# Fitting a helical minibinder to ribosomal protein L30e

A surface that offers much backbone and few large hydrophobic side chains poses an awkward chemical problem. A binder has to pack closely against small residues while finding partners for the polar groups it shields from water. This site, on the 50S ribosomal protein L30e of a Candidatus Woesearchaeota archaeon, comprised two helical stretches (L35 to E37, and L60 with S62 to S64) and the loop residues G38, A65, I66 and E96.

Target sequence: MAKKKKAIEENVLKIKKALEEEKVILGTKQVLEGLREGKVKEVYVSTNCPQDVLKDIEQLASISAIGVINLTQANDELGVVCKKPFSISVMAIKNE

Starting sequence of the 91-residue minibinder: SSKKKYLRKLRRYVRRAKKLARAAKKLKNKDARIVVNNLVKRVFKAFRKVKKEKMSSKKNRKYARRGRRIVARGEKVVRKAEAKEAAAANS

The two are predicted to dock like this:
């Protein structure tokens, strides 16, 4: 319980810090492109990320040697975390 | 003098990146080839930045560290792709 809650807070804090530094990529197409360009440090997916999207992300992230983290937030909640008026199923933090 | 230090480091990373480019040509996986080729381009870009531009020692160090990290990632990508393709050939 405490370990899981602490890990959840750490992921959200990482995302918020990356947002402040303008080091986020939002959306499936943009994350896939970032993975191909080698600009991604870590990928995050919502609980309700569509299965076909998740497969594409996991396949390319594996090829690129980049980790994929499953968040506890649904895509509408991740949109709120990222302060966007739209749902976000996939996002990434840049390695620069 | 610190520019020369970082250029020597980056030349080593460029040599490793050239090896990666050759290895990528042998990969069957198109996405792995694309990823490696893009990482190689970024190593060359880091080298050109330090070689061609007047920058502070801090910026030169930044680009050298970037080049190191990028070439190391490319090596990991190639090793994983080669292992996967070898395993598939032995199925």
């Amino acid at each position: 319980m405490a370990k899981k809650k602490k890990a959840i807070e750490e992921n959200v804090l990482k995302i918020k810090k990356a947002l402040e530094e303008e080091k986020v990529i939002l959306g499936t197409k943009q994350v896939l492109e970032g993975l191909r360009e080698g600009k991604v440090k870590e990928v995050y997916v919502s609980t309700n990320c569509p299965q076909d999207v998740l497969k594409d992300i996991e396949q390319l992230a594996s090829i690129s040697a980049i980790g994929v983290i499953n968040l506890t937030q649904a895509n509408d909640e991740l949109g709120v975390v990222c302060k966007k008026p739209f749902s976000i199923s996939v996002m990434a933090i840049k390695n620069e | 003098s610190s520019k020369k230090k970082y250029l020597r480091k980056l030349r080593r990373y460029v040599r490793r990146a050239k090896k990666l480019a050759r290895a990528a040509k042998k990969l069957k996986n198109k996405d792995a080839r694309i990823v490696v080729n893009n990482l190689v381009k970024r190593v060359f870009k880091a080298f050109r930045k330090v070689k061609k531009e007047k920058m502070s020692s801090k910026k030169n160090r930044k680009y050298a560290r970037r080049g190191r990290r990028i070439v190391a990632r490319g090596e990991k990508v190639v090793r994983k792709a080669e292992a996967k393709e070898a395993a598939a050939a032995n199925s």

All structures and changes in binding described here were computed, and none was measured.

At the start, the binder's helix 2 set D31 against target L60 and I63, I34 against R36, and V35 against R36 and S64. Binder N38 hydrogen-bonded to the backbone of target R36, while binder L39 and R42 met target G38. From helix 3, R66, R73, K76, V77 and K80 reached target E96, I66, A65, S64 and S62, respectively. Each trial made one replacement in the working design, the best so far, and was compared with it.

## Trial 1: R42Y

R42Y, in helix 2, left predicted binding about the same. Arginine had hydrogen-bonded to the backbone of target G38, lain against K39 and formed a salt bridge with E96. Tyrosine instead bonded to the E37 backbone and rested on G38. Binder L39 lost its contact with G38, while binder D31 gained a salt bridge with target R36. These exchanges may have cancelled out, and arginine stayed.

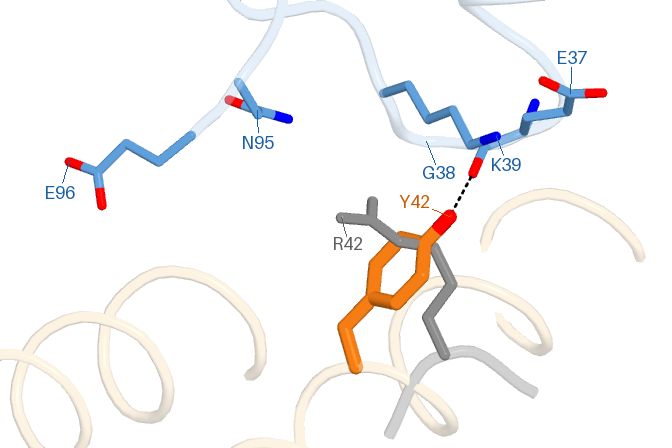
R42Y near target E37, G38, K39, N95 and E96, with the old side chain gray, the new one orange and target residues blue. The close-ups each come from a single predicted structure, whose polar contacts are dashed; the description keeps to bonds found in a majority of the models.

## Trial 2: K76I

With K76I, in helix 3, the modelled interface improved. Both side chains lay against target A65, and binder I34 lost its contact with target R36, so the contacts alone did not explain the gain. Plausibly, a branched hydrocarbon suited alanine's methyl group better than a flexible, charged lysine did. K76I entered the working design.

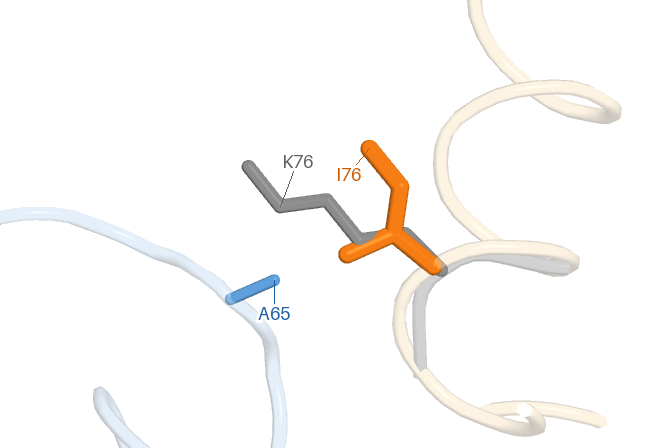
K76I beside target A65.

## Trial 3: R61K

The predicted effect of R61K was neutral. This helix 3 replacement preserved the positive charge, and neither side chain held a steady contact with the target. It was not kept.

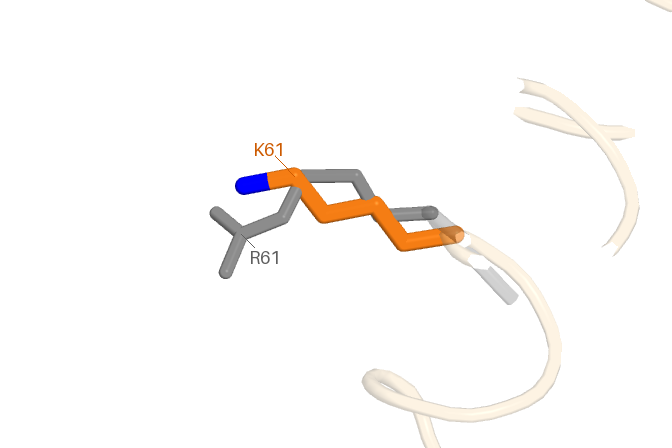
R61K, with no target residue close enough to draw.

## Trial 4: F47Y

F47Y made little difference to the modelled interaction. It added a hydroxyl to a helix 2 ring that had no stable contact with the target before or afterwards. Phenylalanine remained.

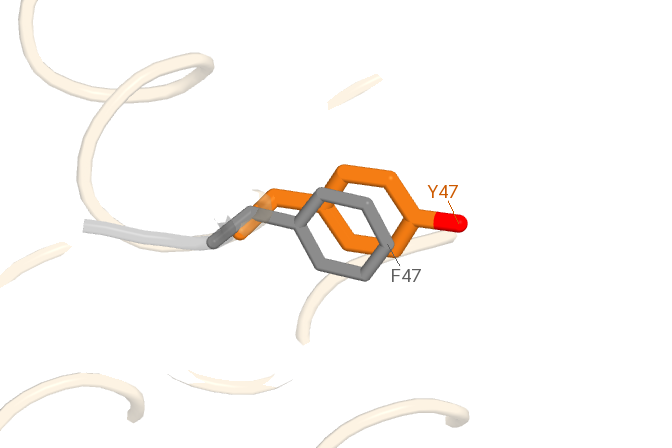
F47Y, with no target residue in drawing range.

## Trial 5: L39A

L39A, in helix 2, was predicted to bind worse. Leucine had rested on target G38, whereas alanine made no lasting contact. Glycine leaves its backbone open to a neighbouring side chain, and a lone methyl was probably too short to cover it. Leucine was retained.

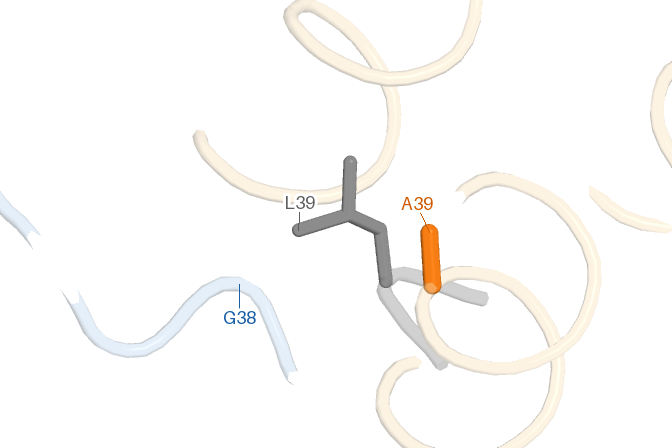
L39A beside target G38.

## Trial 6: S57A

After S57A, the modelled interface was essentially unchanged. Alanine generally favors a helix more than serine does, but neither residue engaged the target steadily from this helix 3 position. The replacement was set aside.

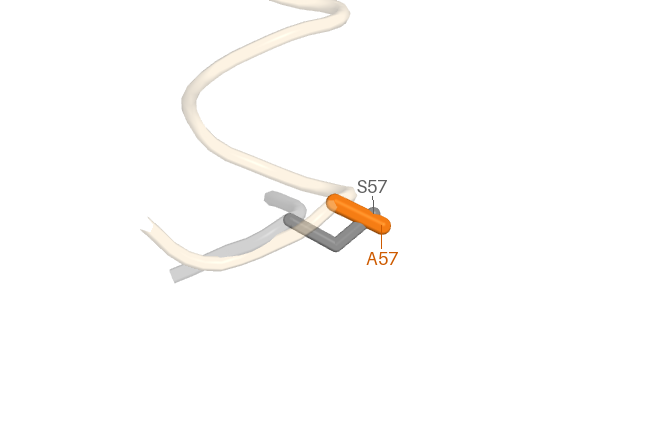
S57A, with no target residue near enough to show.

## Trial 7: R73L

The modelled interface deteriorated sharply with R73L, in helix 3. Arginine had packed against target I66, but leucine only grazed S64, A65 and I66, and binder R66 lost its packing against target E96. Leucine may have lacked the reach or shape to settle on this loop, and it offered the backbone there no hydrogen bond. Arginine stayed.

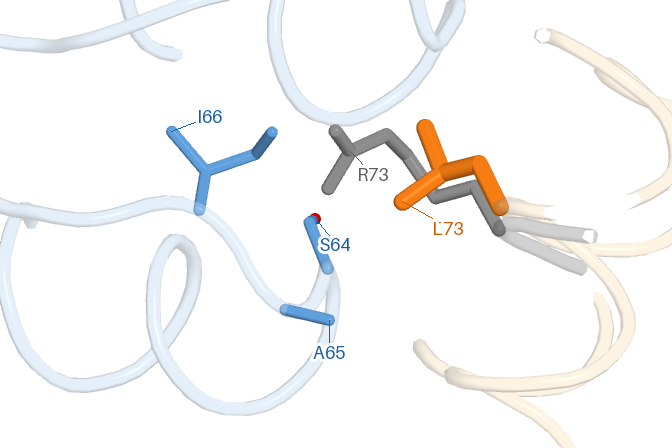
R73L near target S64, A65 and I66.

## Trial 8: V35T

V35T, in helix 2, was predicted to destabilize the complex greatly. Valine had nestled against target R36 and S64. The variant could not be placed on the target with confidence, so its contacts were uncertain. Threonine is nearly valine's shape but trades a methyl for a hydroxyl, which suggested that this spot needed a nonpolar side chain. Valine was kept.

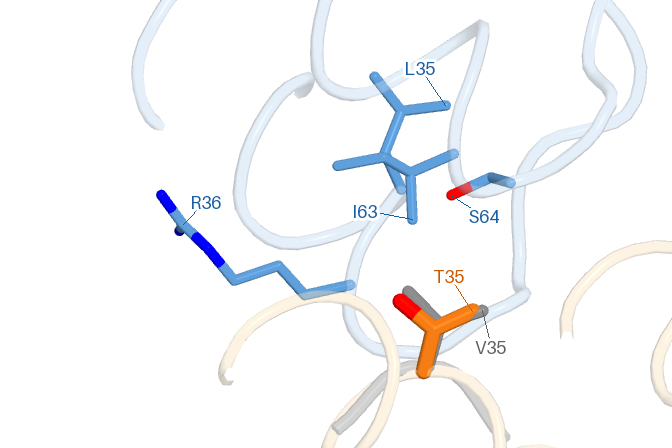
V35T near target L35, R36, I63 and S64.

## Trial 9: I70F

I70F, in helix 3, had no clear effect on predicted binding. Isoleucine had made no steady contact, whereas phenylalanine reached target N95. Binder I34 regained target R36, but binder L39 lost G38. Binder R42 gave up a hydrogen bond it had been making to target N95 and gained one to the E37 backbone. The new contacts brought no net benefit, and isoleucine remained.

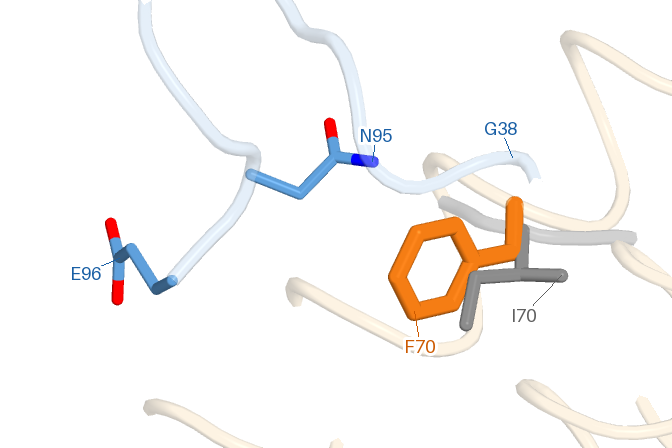
I70F near target G38, N95 and E96.

## Trial 10: R69K

With R69K, in helix 3, the modelled interaction held about level. Arginine had lacked a steady partner, and lysine formed a salt bridge with target E96. However, binder R66 lost both its packing and its salt bridge there. One cation apparently substituted for another, and the replacement was not adopted.

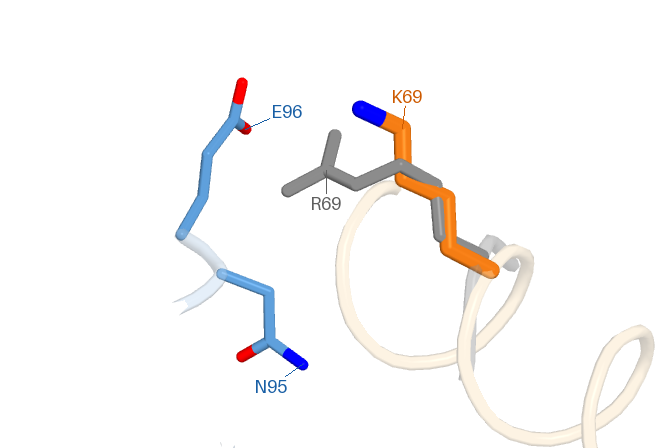
R69K near target N95 and E96.

## Trial 11: L39F

The predicted effect of L39F was strongly negative. Phenylalanine lay on target G38 as leucine had, but binder D31, further along helix 2, lost its contact with target I63. The bulkier ring may have nudged the helix out of place. Leucine stayed, having outperformed both a smaller and a larger residue.

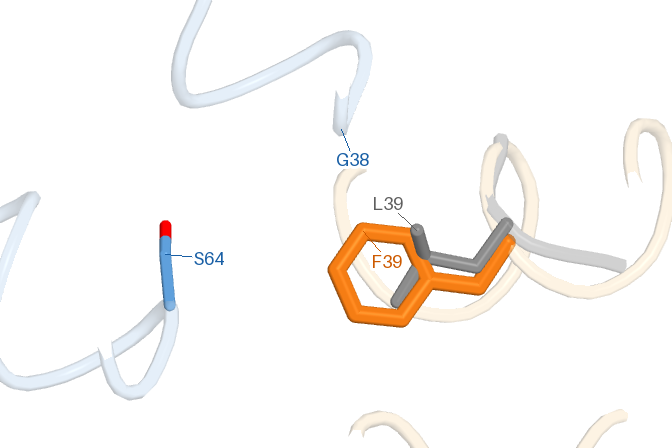
L39F near target G38 and S64.

## Trial 12: R73N

R73N weakened the modelled interaction. Asparagine only brushed target S64 and A65 and did not preserve arginine's packing against I66. As with leucine, a poor fit to I66 was a plausible cause, and polarity alone did not compensate. The working design kept arginine.

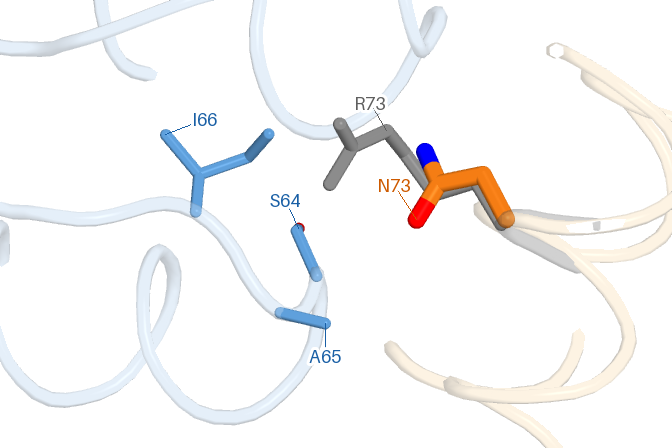
R73N near target S64, A65 and I66.

## Trial 13: V35Q

V35Q was predicted to bind far worse. No reliable arrangement of the complex emerged, so nothing definite could be said about what succeeded valine's contacts with target R36 and S64. Glutamine is longer and more polar, and either property could have been costly between the two target helices. Valine remained.

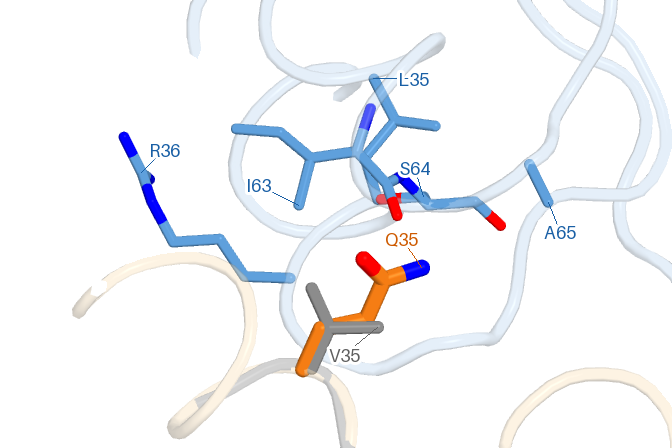
V35Q laid onto the earlier design's pose, near target L35, R36, I63, S64 and A65.

## Trial 14: L27F

Predicted binding hardly moved with L27F. This position lay in a binder loop, where neither leucine nor the larger aromatic ring made lasting contact with the target. The replacement was dropped.

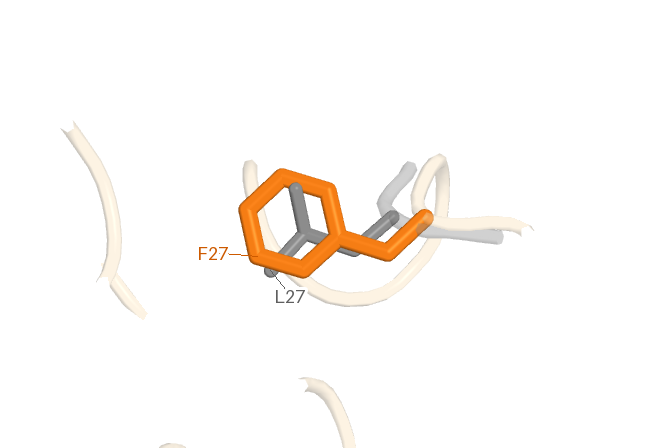
L27F, with no target residue close enough to show.

## Trial 15: R66E

R66E, in helix 3, was predicted to destabilize the complex. Arginine had packed against target E96 and formed a salt bridge with it, and glutamate did neither. Reversing the charge probably turned attraction into repulsion, and unlike in the R69K trial, no substitute bridge appeared. Arginine was retained.

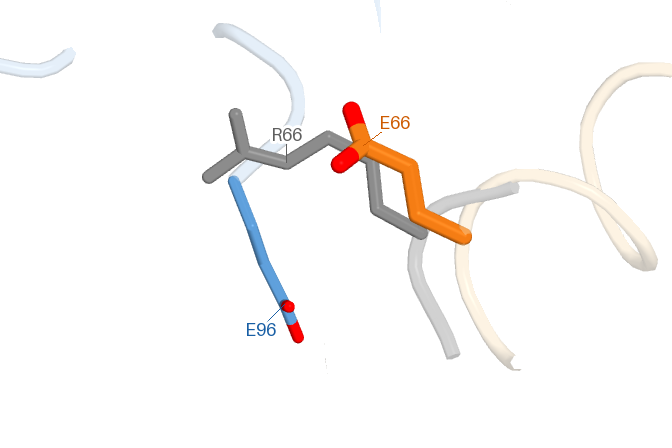
R66E beside target E96.

## Trial 16: V35L

With V35L, the modelled interaction became much weaker. Leucine touched target I63 and S64, where valine had touched R36 and S64. Losses spread along helix 2: binder D31 left target I63, L39 left G38, and R42 lost its hydrogen bond to N95. Since leucine is also nonpolar, this position seemed to demand valine's compact shape as well as its hydrophobicity. Valine stayed.

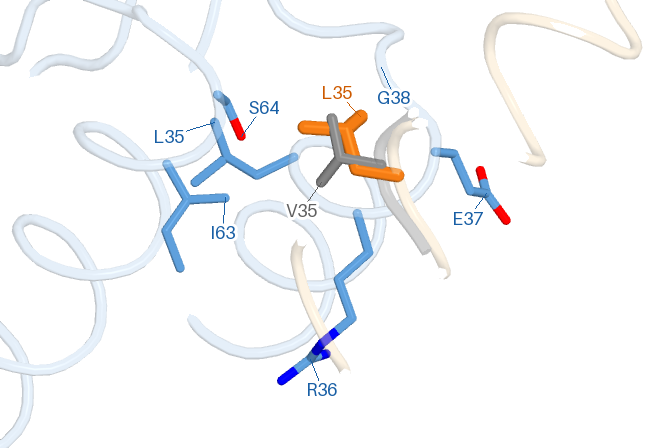
V35L near target L35, R36, E37, G38, I63 and S64.

## Trial 17: R42Y

R42Y, now on a design carrying K76I, again left the modelled interface about as good as before. Arginine's hydrogen bonds to target N95 and the G38 backbone, and its salt bridge with E96, gave way to tyrosine's bond to the E37 backbone and packing on G38. Binder I34 regained target R36 and binder R73 bonded to the G38 backbone, while binder L39 lost G38. The replacement was not carried forward.

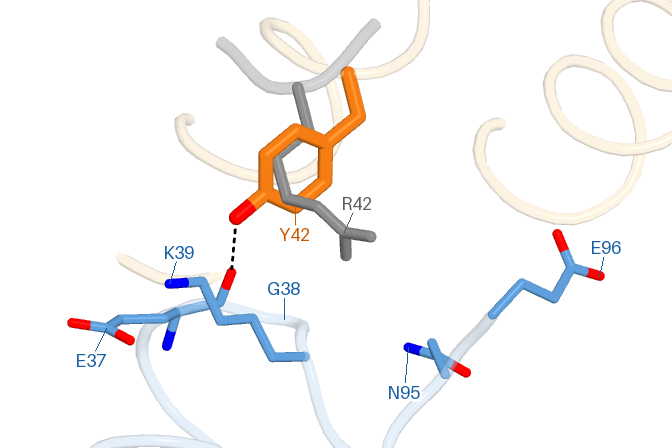
R42Y near target E37, G38, K39, N95 and E96.

## Trial 18: R42N

R42N was predicted to stabilize the complex. Asparagine exchanged arginine's links to target G38, N95 and E96 for a hydrogen bond to the E37 backbone, and binder L39 lost its contact with G38. Tyrosine had reached the same backbone without benefit, so that bond alone did not explain the gain. A short amide may have fitted with less crowding. R42N joined the working design.

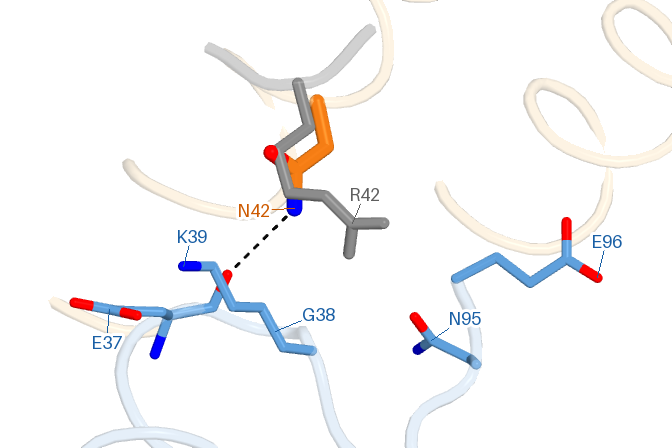
R42N near target E37, G38, K39, N95 and E96.

## Trial 19: R73H

The predicted effect of R73H was positive. In the working design, arginine had packed against target I66 and hydrogen-bonded to the V40 backbone. Histidine preserved the I66 packing and bonded to the S64 backbone instead. Its flat, polar ring apparently combined two roles that leucine and asparagine had not filled, although those were tried before R42N was present. R73H was kept.

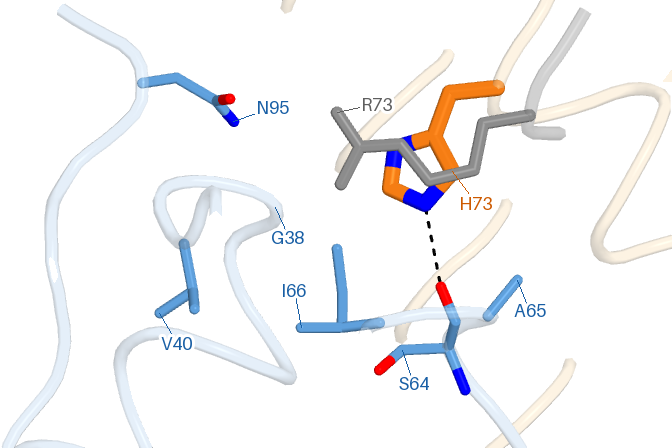
R73H near target G38, V40, S64, A65, I66 and N95.

## The resulting design

The best design carried R42N, R73H and K76I. It was predicted to bind far better than the starting design, and its interface was modelled with confidence.

Final sequence: SSKKKYLRKLRRYVRRAKKLARAAKKLKNKDARIVVNNLVKNVFKAFRKVKKEKMSSKKNRKYARRGRRIVAHGEIVVRKAEAKEAAAANS

In this model, binder L39 again rested on target G38, and both R66 and R69 formed salt bridges with target E96. Binder I76 no longer showed a steady contact, which left the reason for its benefit uncertain.

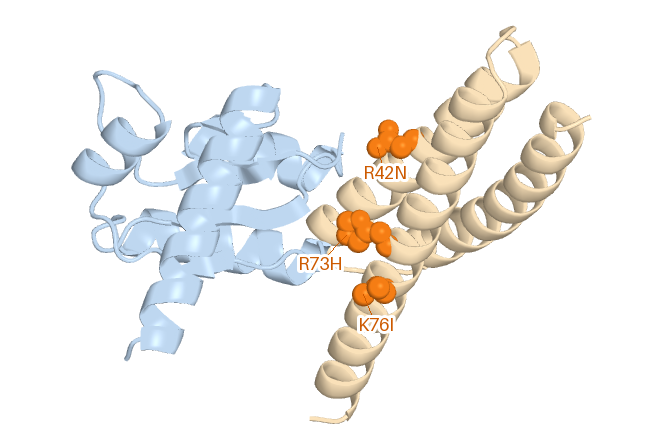
The whole final complex, with the target pale blue, the binder pale orange and side chains that differ from the start as orange spheres.

## What this target wants from a binder

On helix 2, the predictions favored a compact, nonpolar valine at binder position 35, against target R36 and S64, with polar or longer replacements costing heavily. Position 39 did best with leucine rather than alanine or phenylalanine, although its G38 contact came and went without a consistent penalty. Position 42 favored a short amide bonded to the target E37 backbone.

On helix 3, the predictions favored histidine at 73, which both packed on target I66 and bonded to backbone, and isoleucine over lysine at 76, near target A65. They also favored a positive charge facing target E96, and disfavored glutamate at binder position 66.

Binder D31, N38, V77 and K80 completed the interface, at target L60 and I63, R36 and E37, S64, and S62, respectively, but their preferences went untested. Replacements that made no target contact before or after gained nothing. Overall, the predictions favored closely fitted side chains and backbone hydrogen bonds, and argued against extra bulk at 35 or 39 and against residues at 73 that only skim the target loop.